Substitutions in a nanobody against a Campylobacter DUF1353 protein

The nanobody covered a largely hydrophobic surface of a Campylobacter DUF1353 domain-containing protein, formed by helices and adjoining loops. All structures were computed, and every verdict on binding came from a prediction about the interface rather than a measurement.

Target sequence: MSLNVTPLCENRYELTRDFEILGITIPKGYKTNGANIPRIFYIFYPPFIPKYLKAIVLHDYLCDLSDQTIPNDKFKSKSEGFKFADLKLKEALRECGAGAFTQNLFYICVRIYHKLKYGGEK

Starting nanobody: ELQLVESGGGLVQAGGSLTVSCAASGFISDIDVMGWSRQAPGKERELVAYIVGDDNTGYEDTVKGRFTISRDNAKNTLYLQMNSLKPEDTAMYYCARRRLSDPEYVYWGQGTQVTVSG

This is the structural model for those sequences.
């Protein structure tokens, strides 16, 4: 399914229609900010990676859900929700053509980042 | 202030080995992402190896099995051991660091030249 977005400002986008990836539907009107993929990776990768944008949008969405809602019908804790989001980033990167080198770098870094920021929360 | 200084580059024959080092002026923690990138003349800089914390390493396919990244926290030093060197490995090698607890900036060294003849 194609990702359809309109830019809002620097590194922020709004979905102009529903987008489905890995069986997860991200609703029209969702505003992504890319904050859950730290800017630290653009030295190792270009600052904008159109090839991986689908994976980044999915990750932002799942992280935003995990940050806003606890408990919900899918997650019992923020830590569980962020771990799910981080695993889905890895899967979505693979679907976008990333090799294991890239998948593992992104996954390890976001796992550590979330553990540092949210590691003690249930 | 954090600075990164690469050293150990030089001229080596194909099939040979070389270790390049990256000395950090500040403390390197288990949450730092460190890596080696290289840039050959006329080519884009490419990441060839990374280490996150003490032991989460990754290698680009063209160097896997030949290069080993490691770090010595007591010396605040990152290493790249390069074995079975090929002329295609000729490049300026740069180390980089980003702290995951404070991800605003990446730090780069000035690079060290590795030239593989043969």
């Amino acid at each position: 399914m194609s990702l359809n977005v309109t830019p809002l400002c620097e590194n922020r986008y709004e979905l102009t229609r529903d987008f489905e990836i890995l069986g997860i539907t991200i609703p029209k009107g969702y505003k992504t900010n890319g904050a859950n993929i730290p800017r630290i990776f653009y030295i190792f990768y270009p600052p904008f990676i159109p090839k991986y944008l689908k994976a980044i949008v999915l990750h932002d969405y799942l992280c935003d859900l995990s940050d806003q809602t606890i408990p919900n019908d899918k997650f019992k804790s923020k830590s569980e929700g962020f771990k799910f989001a981080d695993l889905k980033l890895k899967e979505a990167l693979r679907e976008c053509g990333a090799g294991a080198f890239t998948q593992n770098l992104f996954y390890i870094c976001v796992r550590i980042y979330h553990k540092l920021k949210y590691g003690g929360e249930k | 202030e954090l600075q990164l200084v690469e050293s150990g580059g030089g001229l080596v024959q194909a099939g040979g080995s070389l270790t390049v080092s990256c000395a950090a002026s500040g403390f390197i923690s288990d949450i730092d992402v460190m890596g080696w990138s290289r840039q050959a003349p006329g080519k884009e800089r490419e990441l060839v190896a990374y280490i996150v914390g003490d032991d989460n390493t990754g290698y680009e396919d063209t160097v896997k099995g030949r290069f080993t990244i490691s770090r010595d926290n007591a010396k605040n030093t990152l290493y790249l051991q390069m074995n079975s060197l090929k002329p295609e490995d000729t490049a300026m090698y740069y180390c980089a660091r980003r702290r995951l607890s404070d991800p605003e900036y990446v730090y780069w060294g000035q690079g060290t030249q590795v030239t593989v003849s043969g």

Residues are numbered sequentially along each chain, without an antibody numbering scheme. Initially, binder L47, Y50 and E60 gathered around target F101, while CDR3 reached target R39, I40, I43, C109 and I112. Each variant was made from, and compared with, the best design so far, called the template.

Under V33G in CDR1 and P103E in CDR3, predicted binding was worse. Binder V33 had rested against target F44 and C109, and P103 had grazed target I40. The variant could not be placed reliably, but losing valine's bulk or bringing charge near a nonpolar surface could each be costly.

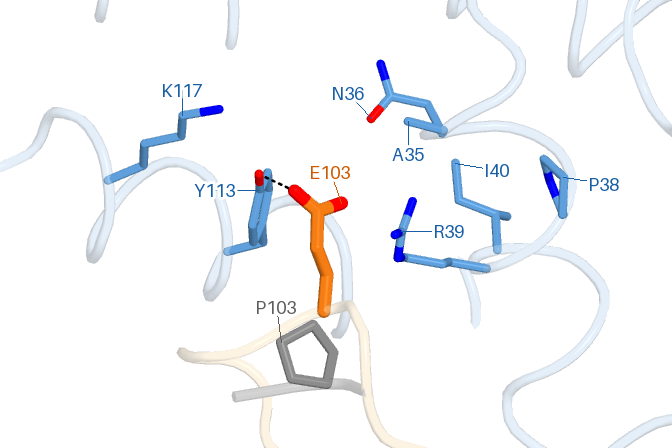
P103E near target I40 and Y113, with the old side chain gray, the new one orange and target residues blue. The close-ups each come from a single predicted structure, whose polar contacts are dashed; only those that persist from model to model count as bonds in the text.

S101Y in CDR3 was expected to weaken binding. The serine had only brushed target L116. Tyrosine may have been too large there, although no dependable model emerged to show it.

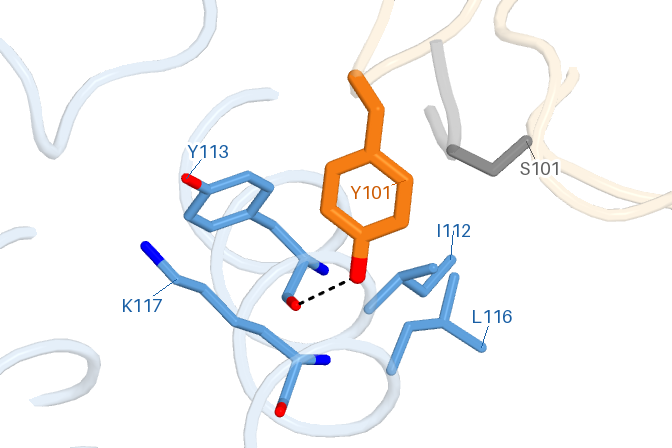
S101Y beside target I112, Y113 and L116.

All told, the P103L variant was predicted to bind more strongly. Where proline had skimmed target I40, leucine lay against both I40 and Y113, although binder V106 left target I43. A longer hydrophobic side chain plausibly filled the space better. P103L was carried forward.

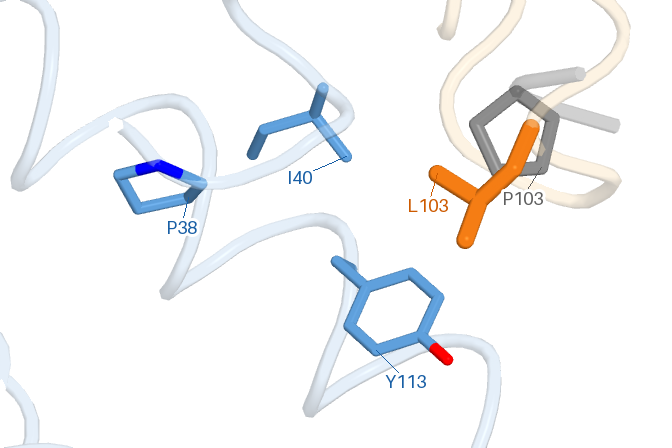
P103L with target P38, I40 and Y113.

With G58D in CDR2 and E104Y in CDR3, computed binding came out far weaker than for the template. G58 had made slight contact with target F101, and E104 had no consistent partner. Without a trustworthy structure, the loss went unexplained.

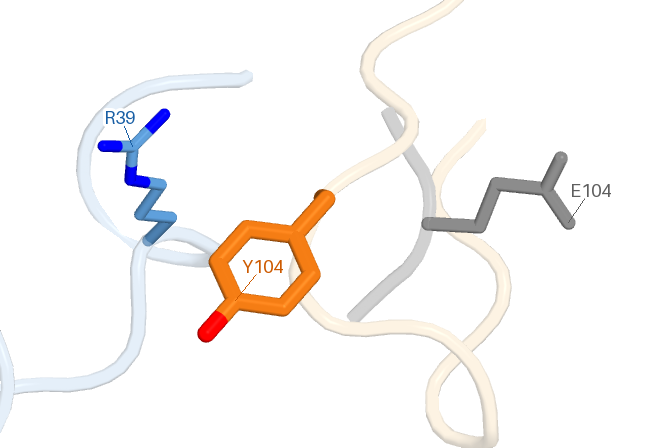
E104Y near target R39.

The modelled grip of the N56I, Y59T and R98N variant tightened greatly. In CDR2, I56 settled against target I108, which asparagine had hardly reached, while position 59 stayed marginal to target F101. In CDR3, N98 kept arginine's contact with target I40 and hydrogen-bonded to the backbone of R39 and I40. Binder L103 shifted from target I40 toward N36, and binder V33 and A96 met I40. The short amide and the added hydrophobic contact may both have helped, but neither was isolated. All three substitutions entered the template.

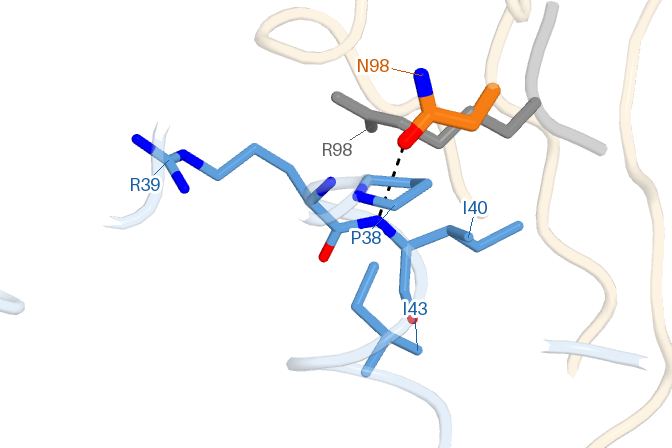
R98N with target R39, I40 and I43.

Under V33L and L103Y, predicted binding was much worse. L33 added target L105, and Y103 retained leucine's contacts with target N36, I37, P38 and Y113, along with a backbone hydrogen bond to R39. However, binder N98 lost its hydrogen bonds, suggesting that extra bulk had displaced CDR3.

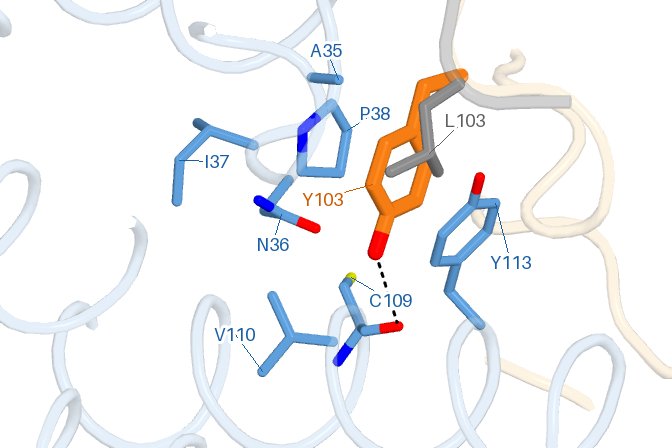
L103Y among target N36, I37, P38 and Y113.

G58D and E104Y, tried again on the current template, were expected to improve binding. D58 now leaned on target F101, Y104 lay against target R39, and framework R45 gained a hydrogen bond to the backbone of target I43. An aromatic ring can pair well with arginine, but the same substitutions had hurt earlier, so their value apparently depended on the intervening changes at positions 56, 59 and 98. Both were kept.

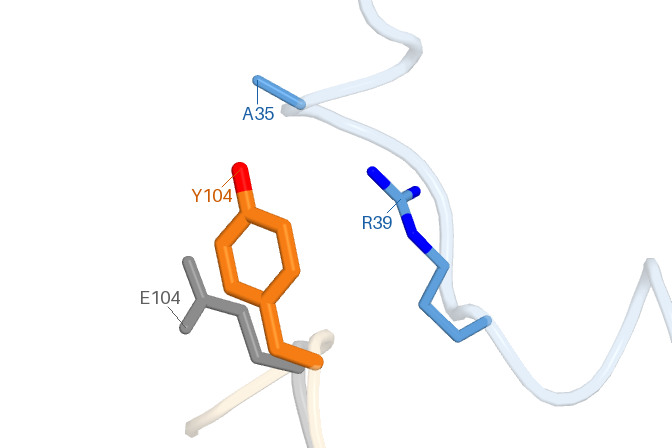
E104Y with target A35 and R39.

All told, the I31V and G35F variant, altered in CDR1, was predicted to bind far more weakly. V31 kept target I112 and added L116, while F35 reached target I40 and L105. Yet binder R45 and Y50 lost their hydrogen bonds to the target backbone. A ring replacing glycine may have wedged the surfaces out of register.

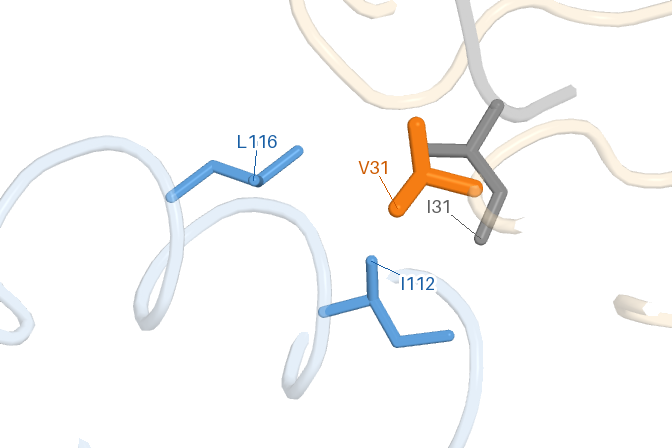
I31V beside target I112 and L116.

With D58W, L100Y and L103V, computed binding came out much weaker than for the template, and no reliable arrangement was found. The substitutions disturbed the partners of target F101, of C109 and I112, and of the loop around P38, respectively, so the blame could not be assigned.

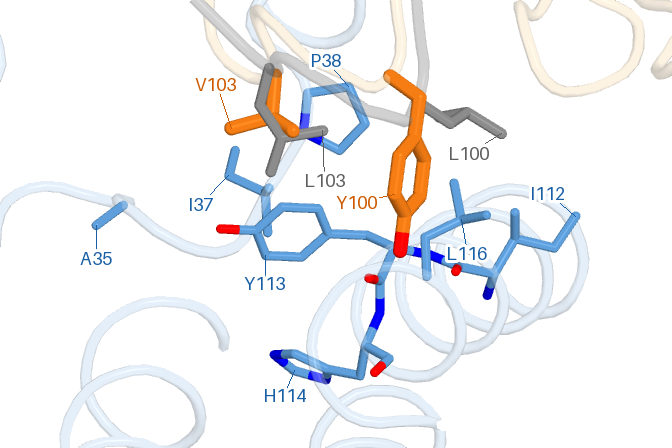
L103V and L100Y, laid onto the earlier design's pose, near target P38, I112 and Y113.

The modelled grip of the S101L and L103P variant loosened sharply. L101 engaged target L116 more fully than serine had. P103 kept target P38 and Y113 but lost N36, I37 and the backbone bond to R39. Proline restricts the backbone and lacks an amide hydrogen, either of which could have broken that pairing.

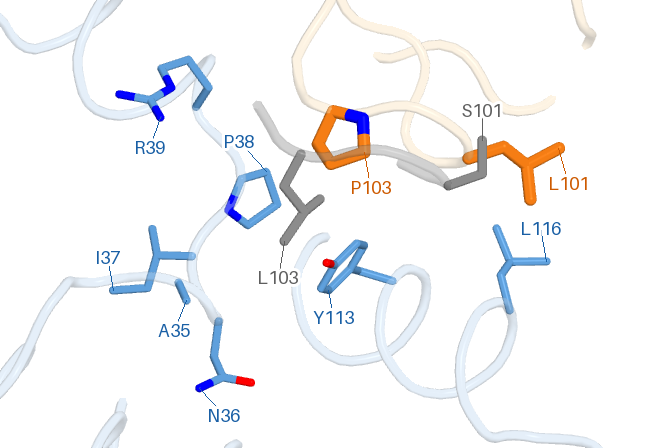
L103P and S101L with target P38, R39, Y113 and L116.

Under I31L and L103Y, predicted binding was far worse. L31 traded target I112 for L116, and Y103 added a hydrogen bond to the backbone of target N36. Elsewhere, binder I56 left target I108 and binder R45 lost its hydrogen bond, so the local gain seemed to accompany a poorer overall fit.

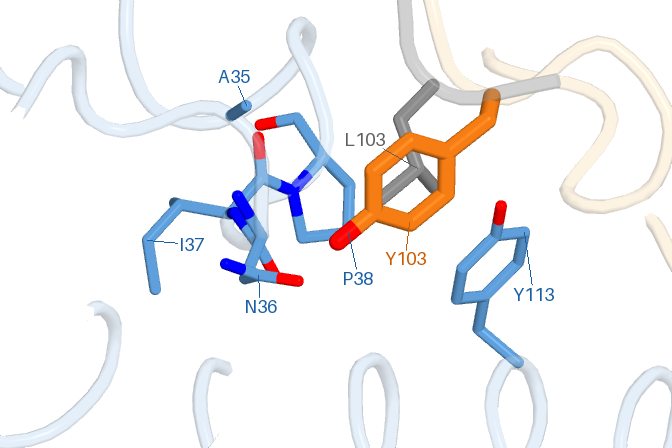
L103Y near target A35, N36, P38 and Y113.

I31Y with V33S was expected to weaken binding greatly. The original side chains had covered target I112 and C109. A bulky ring and a small polar group may both suit that helix poorly, though the variant's placement was too uncertain to tell.

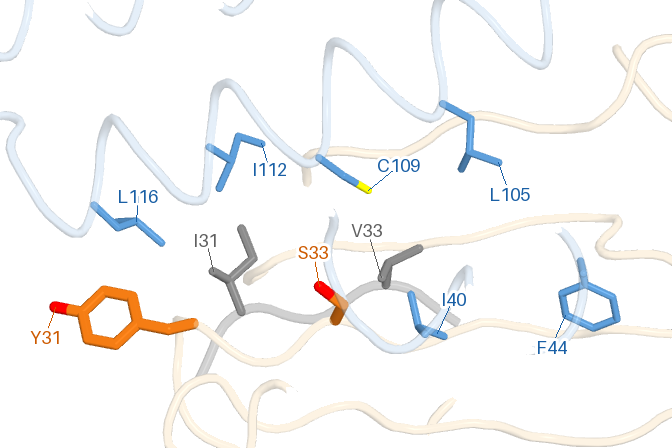
V33S and I31Y facing target F44, C109, I112 and L116.

All told, the L103R and V106M variant bound much more weakly in the prediction. R103 gave up leucine's contacts with target N36 through P38 and Y113 and sat beside target R39, where like charges probably repelled. M106 merely grazed target I43, whereas valine had held R39 and I40.

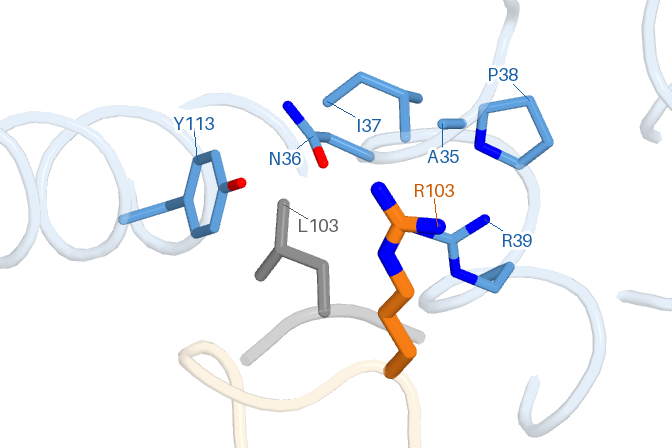
L103R beside target P38, R39 and Y113.

With V33M and Y50M, computed binding fell far below the template's, and no credible complex emerged. V33 had contacted target C109, while Y50 had covered target F101 and L105 and hydrogen-bonded to the F101 backbone. Methionine cannot supply tyrosine's hydroxyl, and it may have been too long at position 33.

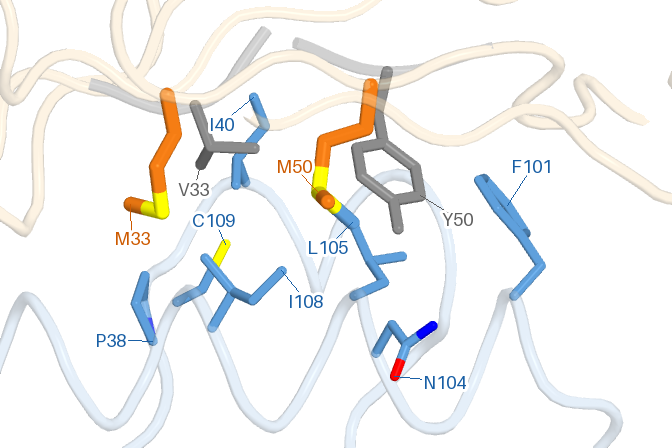
V33M and Y50M near target F101, L105 and C109.

The predicted grip of the N98I variant loosened markedly. Isoleucine kept target I40 and added F44, but its side chain could not hydrogen-bond to the backbone of R39 and I40. Binder V33 and R45 also lost contacts. As a lone substitution, it gave the clearest sign that the amide mattered more here than added hydrophobic surface.

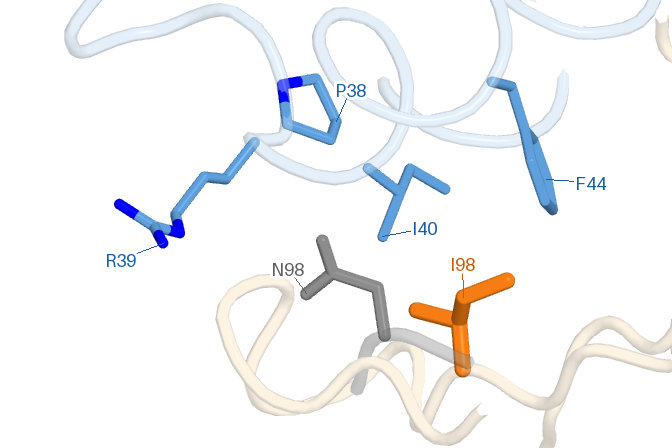
N98I with target R39, I40 and F44.

Under M34I, N98L and L103W, modelled binding was much worse. Position 34 lost its faint contact with target F44, and L98 touched target I40 without asparagine's hydrogen bonds. W103 reached target C109 and V110 but surrendered N36 and the backbone bond to R39. New nonpolar contacts again seemed unable to replace polar anchors.

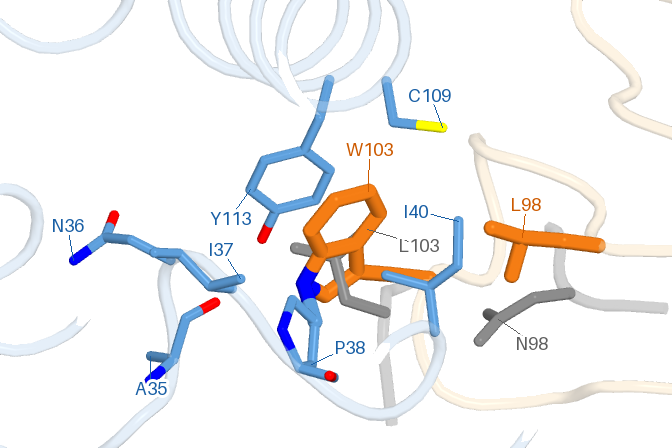
L103W and N98L among target P38, I40, C109 and Y113.

The best design carried N56I, G58D, Y59T, R98N, P103L and E104Y. Its interface was modelled with confidence, and it was predicted to bind far better than the starting nanobody.

Final sequence: ELQLVESGGGLVQAGGSLTVSCAASGFISDIDVMGWSRQAPGKERELVAYIVGDDITDTEDTVKGRFTISRDNAKNTLYLQMNSLKPEDTAMYYCARNRLSDLYYVYWGQGTQVTVSG

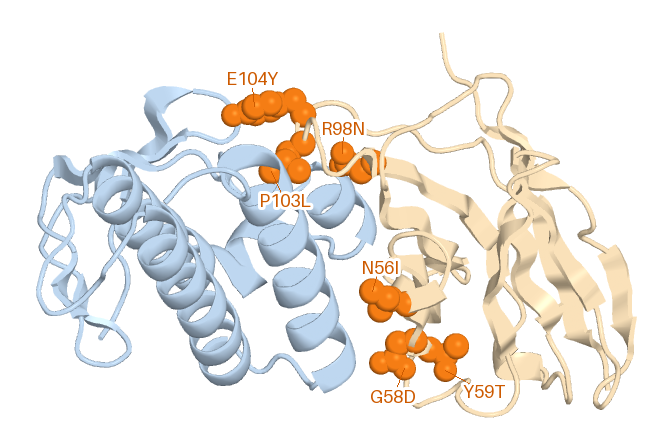
The final complex, with the target pale blue, the binder pale orange and side chains that differ from the start as orange spheres.

Against this target, the predictions favored closely fitted hydrophobic side chains combined with hydrogen bonds to the target backbone. In CDR3, that meant asparagine at 98 bonding to target R39 and I40, and leucine at 103 between the target's N36 to P38 loop and Y113. Along the target helix from F101 to I112, the preferred binder had aliphatic residues at 31, 33, 52, 56 and 100 and tyrosine at 50, while framework R45, L47 and W108 covered target I43 to P46. Binder D58 and Y104 helped as a pair, and only once I56, T59 and N98 were present.

The predictions disfavored hydrophobic replacements at binder position 98 and tyrosine at 101. They also went against variants that altered I31, V33 or Y50, put a ring at 35, or exchanged L103 for proline, valine, arginine or an aromatic residue, although those substitutions were always tested alongside others. Added contacts generally did not pay when hydrogen bonds to the target backbone were lost.